Substitutions in a minibinder against molybdopterin synthase

The target is the molybdopterin synthase catalytic subunit from an unclassified Hydrogenobaculum.

Target sequence: MIPKVSIGVEFIAREEDILRAVPKEVGASLTFLGIARASKEDGDIVELFYEAHEPMALKIFHDIRLKAIKDFSLIDAYIYHKIGSVKVGEVSFFVLVLGSHRDEVYKGSRFIVDEVKKEAPIWKKEVFKDGSSKWVMGA

Starting binder sequence: QTLLEKLEGASREVWRMVKEAYQLYKMGKSFEEIEKTAYEKMGDKDDADEAISLFYELVEEAKQ

In silico complex, binder last:
């Protein structure tokens, strides 16, 4: 069984593997990818380093997923986040939402992403080209 | 009662303050500054005390 929620150094499953086995009732899917980025203001950032309180993160992912499925009548949802080093341009955060129709899928995806960023105990450190780093606000 | 059980049982408001406290700690804020933030942001002194207590336990857990 593919885990519905996970946090770790690698994503535990790929989107294509999940989509290969979706129920026939699924008529829409939406994937959100959080990508490690640097703006011009952040030009020296080469990677982000994530730490988490993993037991609480998993509980929070689980609770958010179940609430989203209930409140938006989703068929299923998957929530994965990386910990450790994530290079600029690489994916750190993955949400896949499955539903009968597009409206609930859009709403469910937005709810899950917003709630994870608000509630999950995931802390981010910016790592710069010169080897320095700093812990920053926000996941 | 384990730290995980205490964290799971905390209100959403207390939990959010614990996370913010730990964030400030990682950014280098002193315990005094963090406690002041908790009391300023939380209207209920018992909730602030709970958040500060859980924050200290979280810091100690992270050292292990």
């Amino acid at each position: 069984m593919i885990p519905k929620v996970s946090i770790g150094v690698e994503f535990i499953a790929r989107e294509e593997d999940i989509l290969r086995a979706v129920p026939k009732e699924v008529g829409a899917s939406l994937t959100f990818l959080g990508i490690a980025r640097a703006s011009k203001e952040d030009g020296d950032i080469v990677e982000l380093f994530y730490e988490a309180h993993e037991p609480m993160a998993l509980k929070i992912f689980h609770d958010i997923r179940l609430k989203a499925i209930k409140d938006f009548s989703l068929i299923d949802a998957y929530i994965y986040h990386k910990i450790g080093s994530v290079k600029v341009g690489e994916v750190s955060f993955f949400v896949l939402v499955l539903g009968s129709h597009r409206d609930e899928v859009y709403k469910g995806s937005r709810f899950i992403v917003d709630e994870v960023k608000k509630e999950a105990p995931i802390w981010k450190k910016e790592v710069f080209k010169d080897g320095s780093s700093k812990w920053v606000m926000g996941a | 009662q384990t730290l995980l059980e205490k964290l799971e049982g905390a209100s959403r408001e207390v939990w959010r303050m614990v996370k913010e406290a730990y964030q400030l700690y990682k950014m280098g804020k002193s315990f005094e500054e963090i406690e002041k933030t908790a009391y300023e942001k939380m209207g209920d002194k018992d909730d602030a005390d709970e958040a500060i207590s859980l924050f200290y336990e979280l810091v100690e857990e992270a050292k292990q």

All structures and outcomes here are computed rather than measured, so every effect on binding is a prediction.

Design 1 makes R12Q, K19V and E61L in the starting binder, the initial baseline, and is far inferior by the score. In the baseline, Arg12 on binder helix 2 forms a salt bridge with target Glu119, and binder Lys19 hydrogen-bonds to the backbone of target Lys118 and Glu119. Glu61, on binder helix 4, hydrogen-bonds to target His53. The variant cannot be placed reliably on the target, so its contacts are unknown, and no single substitution can be blamed.

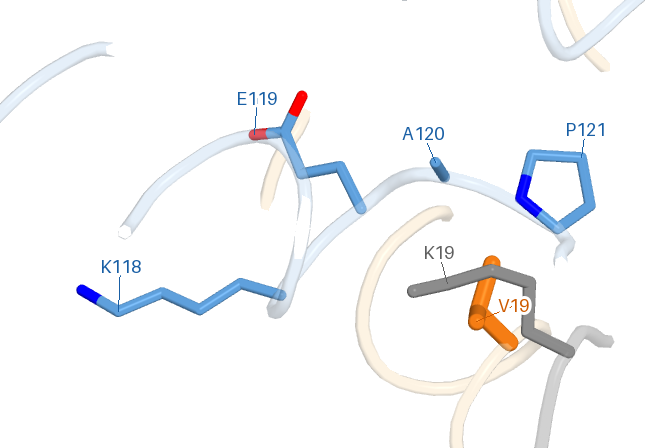
K19V near target Lys118, Glu119 and Pro121, with the old side chain in gray, the new one in orange and target residues in blue. In every panel, a dashed line is a polar contact in that particular model; the description keeps to bonds found in a majority of the models.

Design 2, with Q23M and K26F, is also far inferior to the baseline. On binder helix 2, Met23 touches target Trp123, Trp135, Val136 and Met137 but cannot make the hydrogen bond that Gln23 gives to the Val136 backbone. Binder Phe26 lies against both tryptophans and gives up the salt bridge from Lys26 to target Glu51. The added hydrophobic contact apparently does not repay the lost polar interactions.

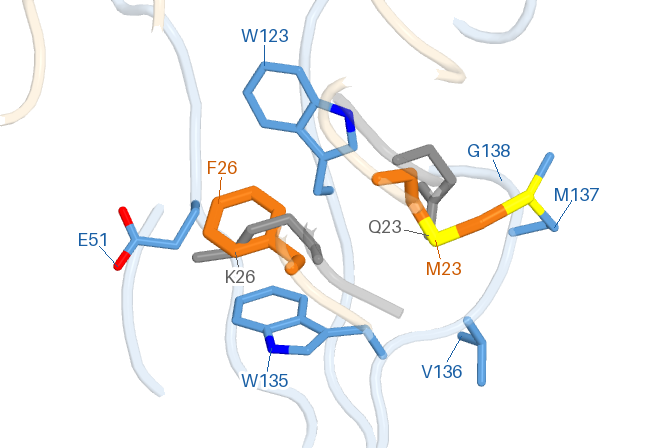
Q23M and K26F with target Glu51, Trp123 and the stretch from Trp135 to Gly138.

Design 3 carries Y22W alone and comes out inferior by the score. Both Tyr22 and its replacement, on binder helix 2, rest against target Trp123. The larger ring may fit less comfortably, but the contacts do not explain the loss.

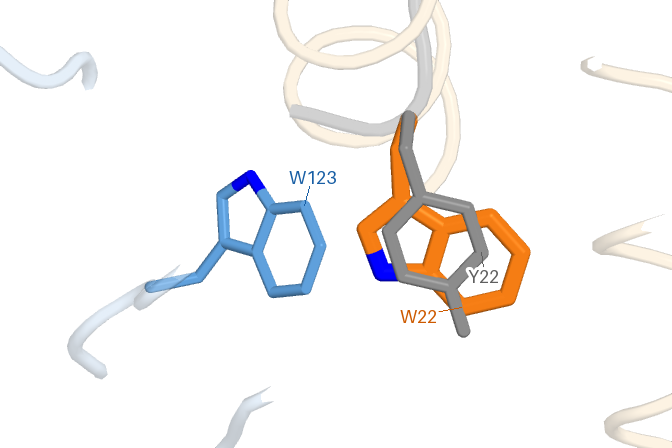
Y22W beside target Trp123.

Design 4 pairs R12Q with Q23Y, and the result is inferior to the baseline. Binder Tyr23 keeps the hydrogen bond to the backbone of target Val136 and adds one to Gly138. Binder Gln12, however, only grazes target Glu119, where arginine makes a salt bridge. Either the lost charge pair or the bulk at position 23 could be responsible.

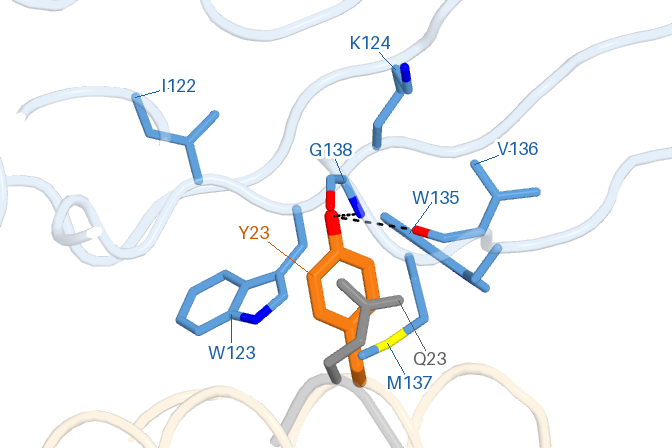
Q23Y among target Trp123, Val136, Met137 and Gly138.

Design 5, Y22R, is inferior by the score. Binder Arg22 stays against target Trp123 and gains a salt bridge with target Glu51. That glutamate already pairs with binder Lys26, so a second positive charge may add little while being costly to shield from water.

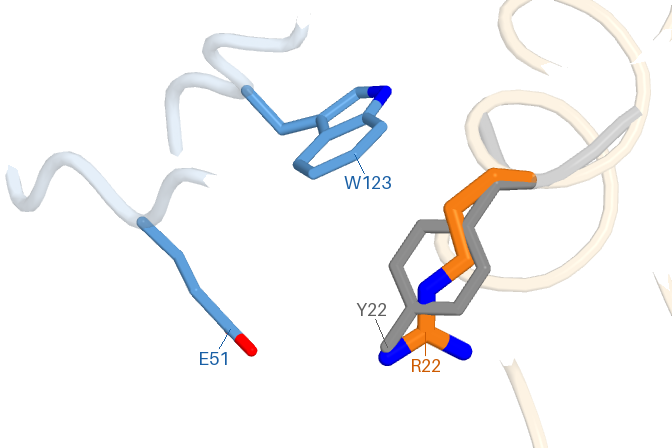
Y22R with target Glu51 and Trp123.

Design 6 introduces Q23G and is superior by the score. Binder Gly23 loses the hydrogen bond to target Val136 and has only faint contact with Trp123 and Met137. Nearby, binder Lys19 now reaches target Trp123 while losing its bond to the Glu119 backbone, and binder Met27 reaches target Val136. Removing the side chain plausibly lets helix 2 settle better against this surface. Q23G is carried forward in the new baseline.

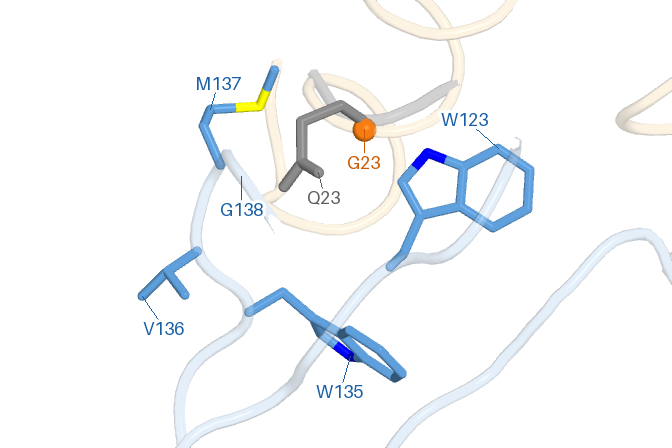
Q23G facing target Trp123, Val136 and Met137.

Design 7 adds K19E and proves inferior to the new baseline. Binder Lys19 runs along target Glu119, Ala120, Pro121 and Trp123 and hydrogen-bonds to the Lys118 backbone. Glu19 retains the Pro121 contact and the bond from its own backbone to Trp123, and gains another hydrogen bond to that residue, but loses the rest. A negative charge is probably a poor match for the backbone carbonyls here and for nearby target Glu119.

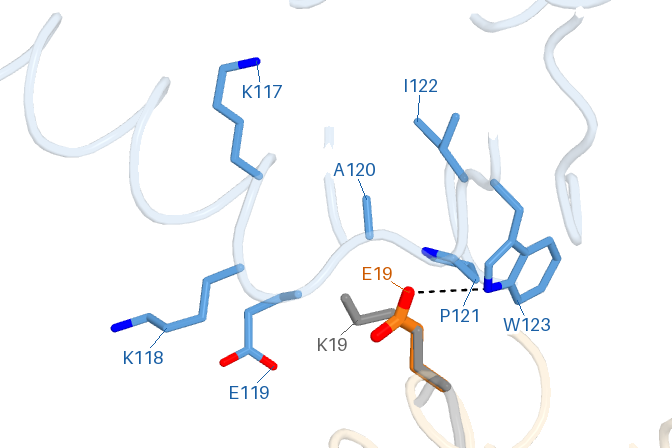
K19E along the target segment from Lys117 to Trp123.

Design 8, Y22M, is about level with the baseline and is not kept. Binder Met22 preserves the contact with target Trp123, which binder Lys26 now touches too. Taken with the tryptophan and arginine results, this suggests that position 22 suits an uncharged side chain of moderate bulk, aromatic or not.

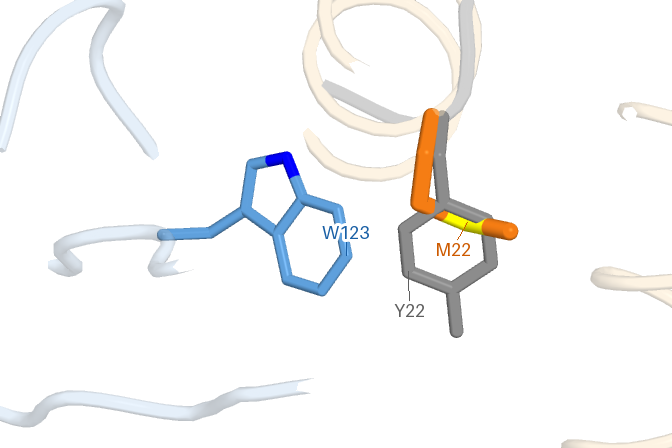
Y22M next to target Trp123.

Design 9 combines R12G and E61Y, and the score marks it inferior. In the baseline, binder Arg12 forms salt bridges with target Glu115 and Glu119, though it also sits near the like charge of Lys118. Gly12 makes no lasting contact. Binder Tyr61 leans on target His53 without the hydrogen bond that glutamate provides. Both polar losses may matter, and glycine may also loosen the start of helix 2.

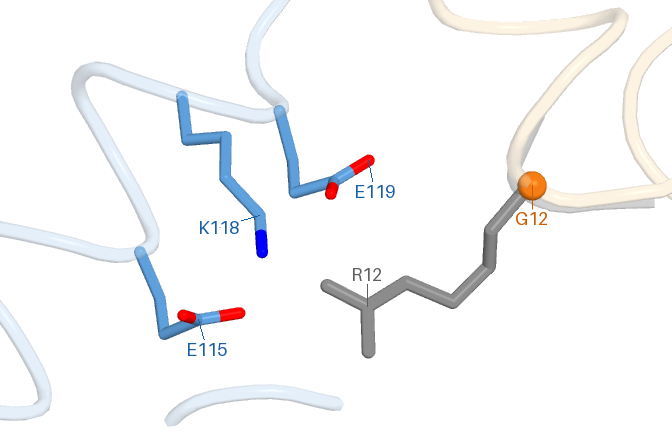
R12G opposite target Glu115, Lys118 and Glu119.

With E20Q, L24Y and L58D, design 10 is far inferior by the score. The two helix 2 substitutions change little: binder residue 20 still touches target Met137, and residue 24 still only brushes it. On binder helix 4, Asp58 replaces the nonpolar contact of Leu58 with a hydrogen bond to target His53, and binder Glu61 loses its own bond to that histidine. Binder Met27 also parts from target Val136. A charge in place of leucine is the likeliest cause, although L58D is not tested alone.

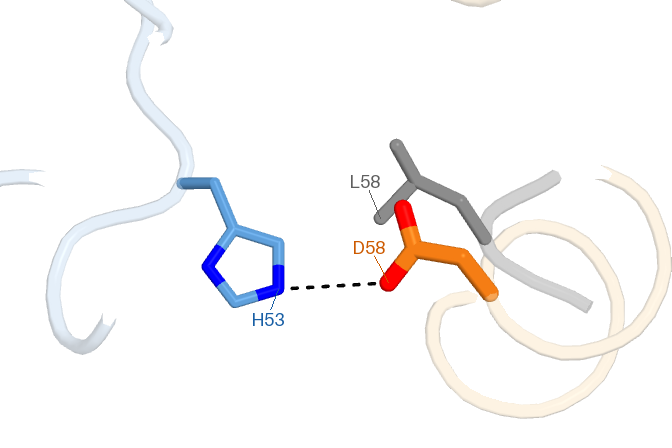
L58D beside target His53.

Design 11, E20K, leaves the score essentially unchanged, and the baseline stands. Binder Glu20 rests against target Met137, whereas Lys20 hardly reaches it. Since both a charge reversal and a diminished contact are tolerated, this position seems peripheral.

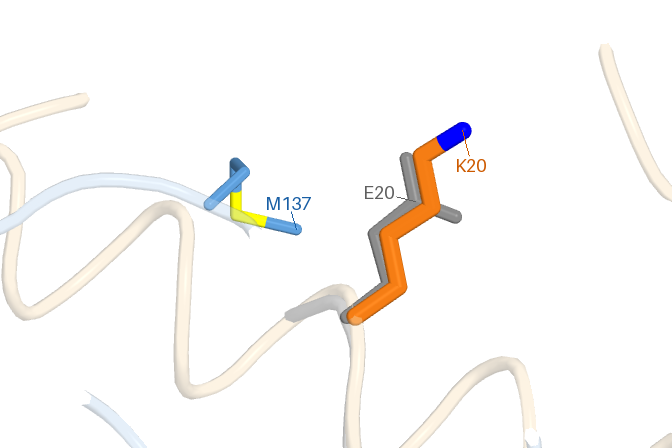
E20K near target Met137.

Design 12 makes R16E, K19R and E61A and is far inferior to the baseline. On binder helix 2, Arg16 forms a salt bridge with target Glu119, while Glu16 puts a like charge beside it. Binder Arg19 covers the same surface as lysine but bonds to the backbone of target Lys117 and Ala120 instead of Lys118. Binder Ala61 loses target His53. Repulsion at Glu119 is a reasonable suspect, but the three effects cannot be separated.

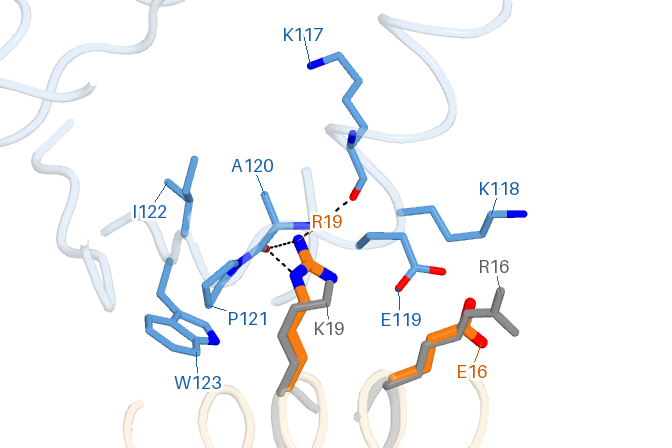
K19R and R16E with the target segment from Lys117 to Trp123.

Design 13, carrying L7E and K26A, is likewise far inferior by the score. In the baseline, Leu7 on binder helix 1 sits against target Met56, and binder Lys26 engages target Glu51 and Trp135. No dependable bound arrangement emerges for the variant. Charging a hydrophobic contact while deleting a salt bridge may undermine two separate parts of the interface at once.

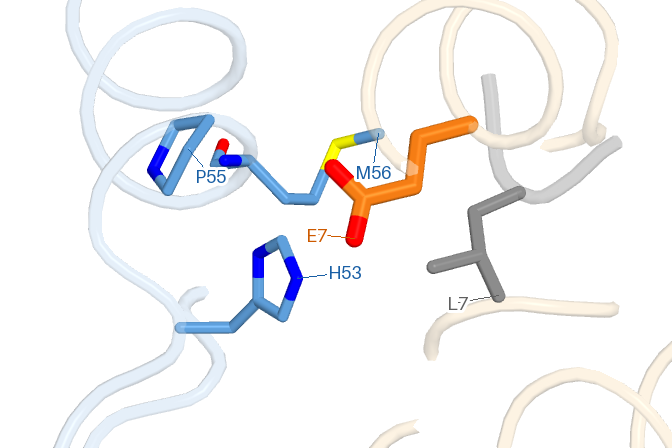
L7E near target His53, Pro55 and Met56.

Design 14 brings in W15Y and R16H and is superior by the score. On binder helix 2, Tyr15 keeps the tryptophan's contacts with target Met56 and Ile60 and its hydrogen bond to the Glu119 backbone, but not the contact with Pro121. Binder His16 replaces the salt bridge to target Glu119 with a hydrogen bond, and no longer holds a full positive charge near target Lys118. Binder Lys19 also regains its bond to the Glu119 backbone, and binder Leu58 reaches target Trp123. Less repulsion, a better-fitting ring or both could account for the gain. Both substitutions join Q23G in the baseline.

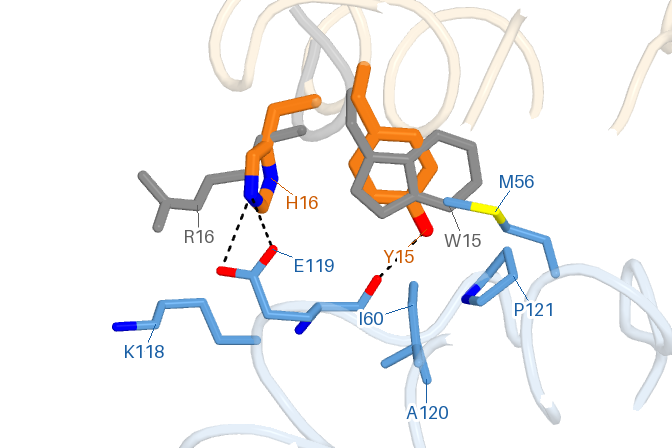
W15Y and R16H with target Met56, Ile60, Lys118, Glu119 and Pro121.

Design 15 applies Y22W, K26I and E61Q, with a far inferior result. The baseline residues contact target Trp123, Glu51 and His53, respectively, but the modelled complex of the variant is too uncertain to read. Y22W is already unfavorable alone in design 3, and removing the salt bridge of binder Lys26 may compound it.

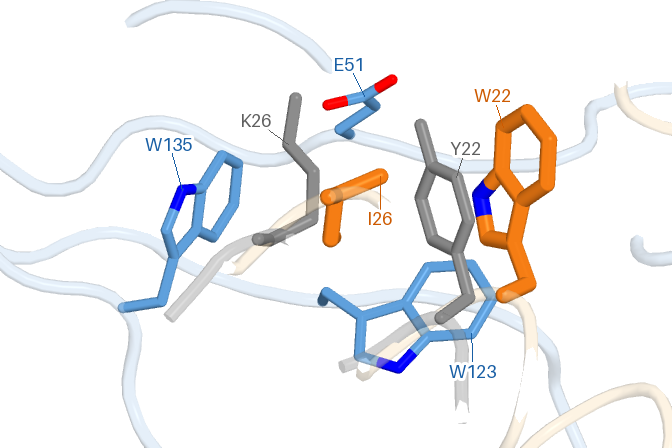
K26I and Y22W with target Glu51, Trp123 and Trp135.

Design 16 isolates K26I and is inferior to the baseline, though less severely. Binder Ile26 touches target Trp135 and Trp123 but cannot pair with Glu51, and binder Leu58 loses its contact with Trp123. Lysine probably suits this site because it offers both an aliphatic stem for the tryptophan and a charged tip for the glutamate.

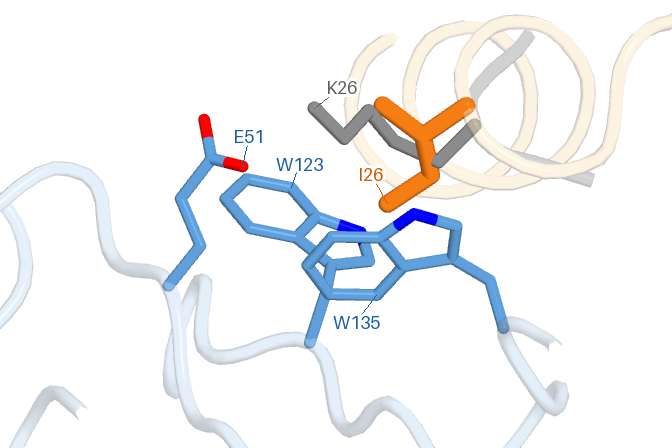
K26I among target Glu51, Trp123 and Trp135.

Design 17, with Y15F and H16R, is roughly equal by the score and is not adopted. Binder Phe15 contacts target Met56, Ile60 and Pro121 but has no hydroxyl for the Glu119 backbone. Binder Arg16 recovers its salt bridge to target Glu119, along with its proximity to Lys118, while binder Arg12 switches from target Glu119 to Asp63. The hydrogen bond from position 15 thus appears dispensable in this setting, perhaps because the rearranged charge pairs compensate.

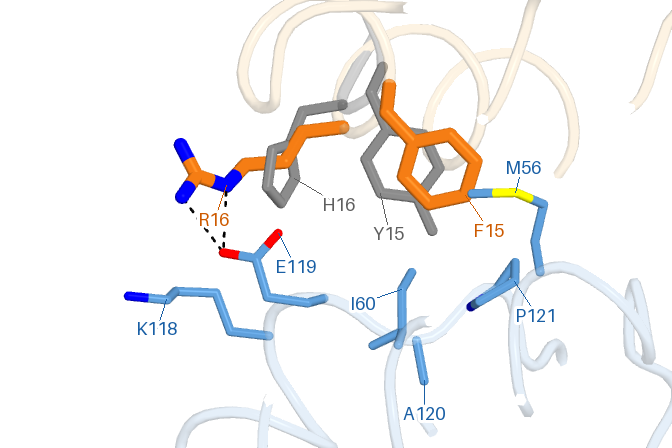
Y15F and H16R with target Met56, Ile60, Lys118, Glu119 and Pro121.

Design 18 makes K19L and is on a par with the baseline, which stays in place. Binder Leu19 loses the hydrogen bonds to the backbone of target Lys118 and Glu119, yet keeps contact with Pro121 and Trp123 and its own backbone bond to Trp123. Compared with K19E, this suggests that nonpolar contact can stand in for the lysine's hydrogen bonds, whereas a negative charge is unwelcome.

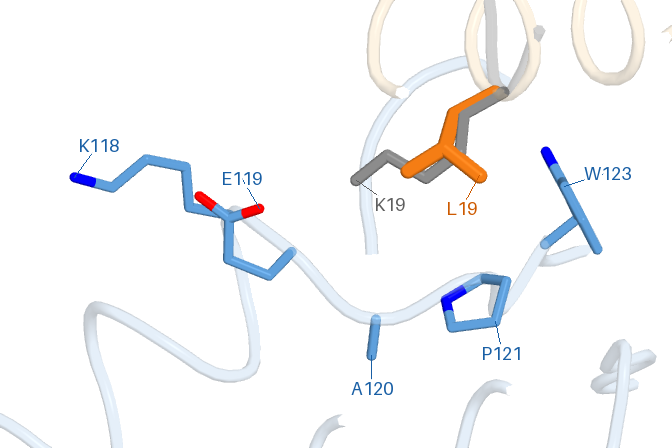
K19L beside target Lys118, Glu119, Pro121 and Trp123.

Design 19 combines E8I, Y39R and A62M and is superior by the score. On binder helix 1, Ile8 keeps the glutamate's contact with target Lys59 and adds Met56. On binder helix 4, Met62 reaches target Ala52 and His53, where alanine makes no stable contact, and binder Glu61 now also rests against His53. Position 39, on binder helix 3, has no persistent target contact before or after. Wider hydrophobic coverage is the likely benefit, though no substitution is isolated. All three are kept.

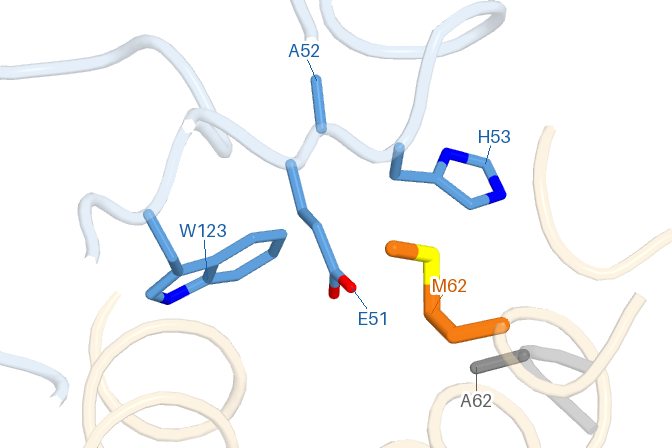
A62M with target Glu51, Ala52, His53 and Trp123.

Design 19 is the best overall, carrying E8I, W15Y, R16H, Q23G, Y39R and A62M. It is far superior to the starting binder by the score, and its interface is predicted with confidence.

Final binder sequence: QTLLEKLIGASREVYHMVKEAYGLYKMGKSFEEIEKTAREKMGDKDDADEAISLFYELVEEMKQ

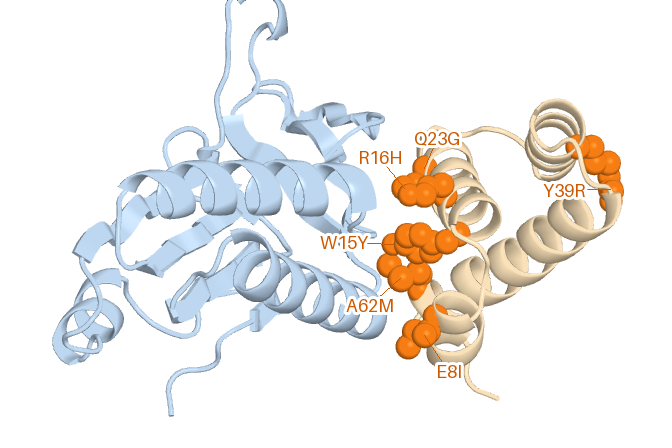
The whole final complex, with the target in pale blue, the binder in pale orange and the side chains that differ from the start as orange spheres.

The predictions favor a binder that covers the target surface from Ala52 to Ile60 with mostly nonpolar side chains. Binder Leu4, Leu7, Ile8 and an aromatic residue at 15 gather around target Met56. Binder Leu58 and Met62 meet target His53, supported by a hydrogen bond from binder Glu61. Every design that replaces Glu61 is inferior, although none changes it alone.

Along binder helix 2, the predictions favor arginine at 12 and histidine or arginine at 16 as partners for target Glu119 or neighboring acids. Lysine or leucine at 19 and tyrosine or methionine at 22 suit target Trp123. Single substitutions support glycine over glutamine at 23, probably because it leaves room, and lysine over isoleucine at 26, where it serves both target Glu51 and Trp135.

The binder changes to avoid are glutamate at 19, tryptophan or arginine at 22, and a purely hydrophobic residue at 26. On the weaker evidence of combined substitutions, the predictions also disfavor acidic residues at 7, 16 and 58, bulk at 23, and the loss of Arg12.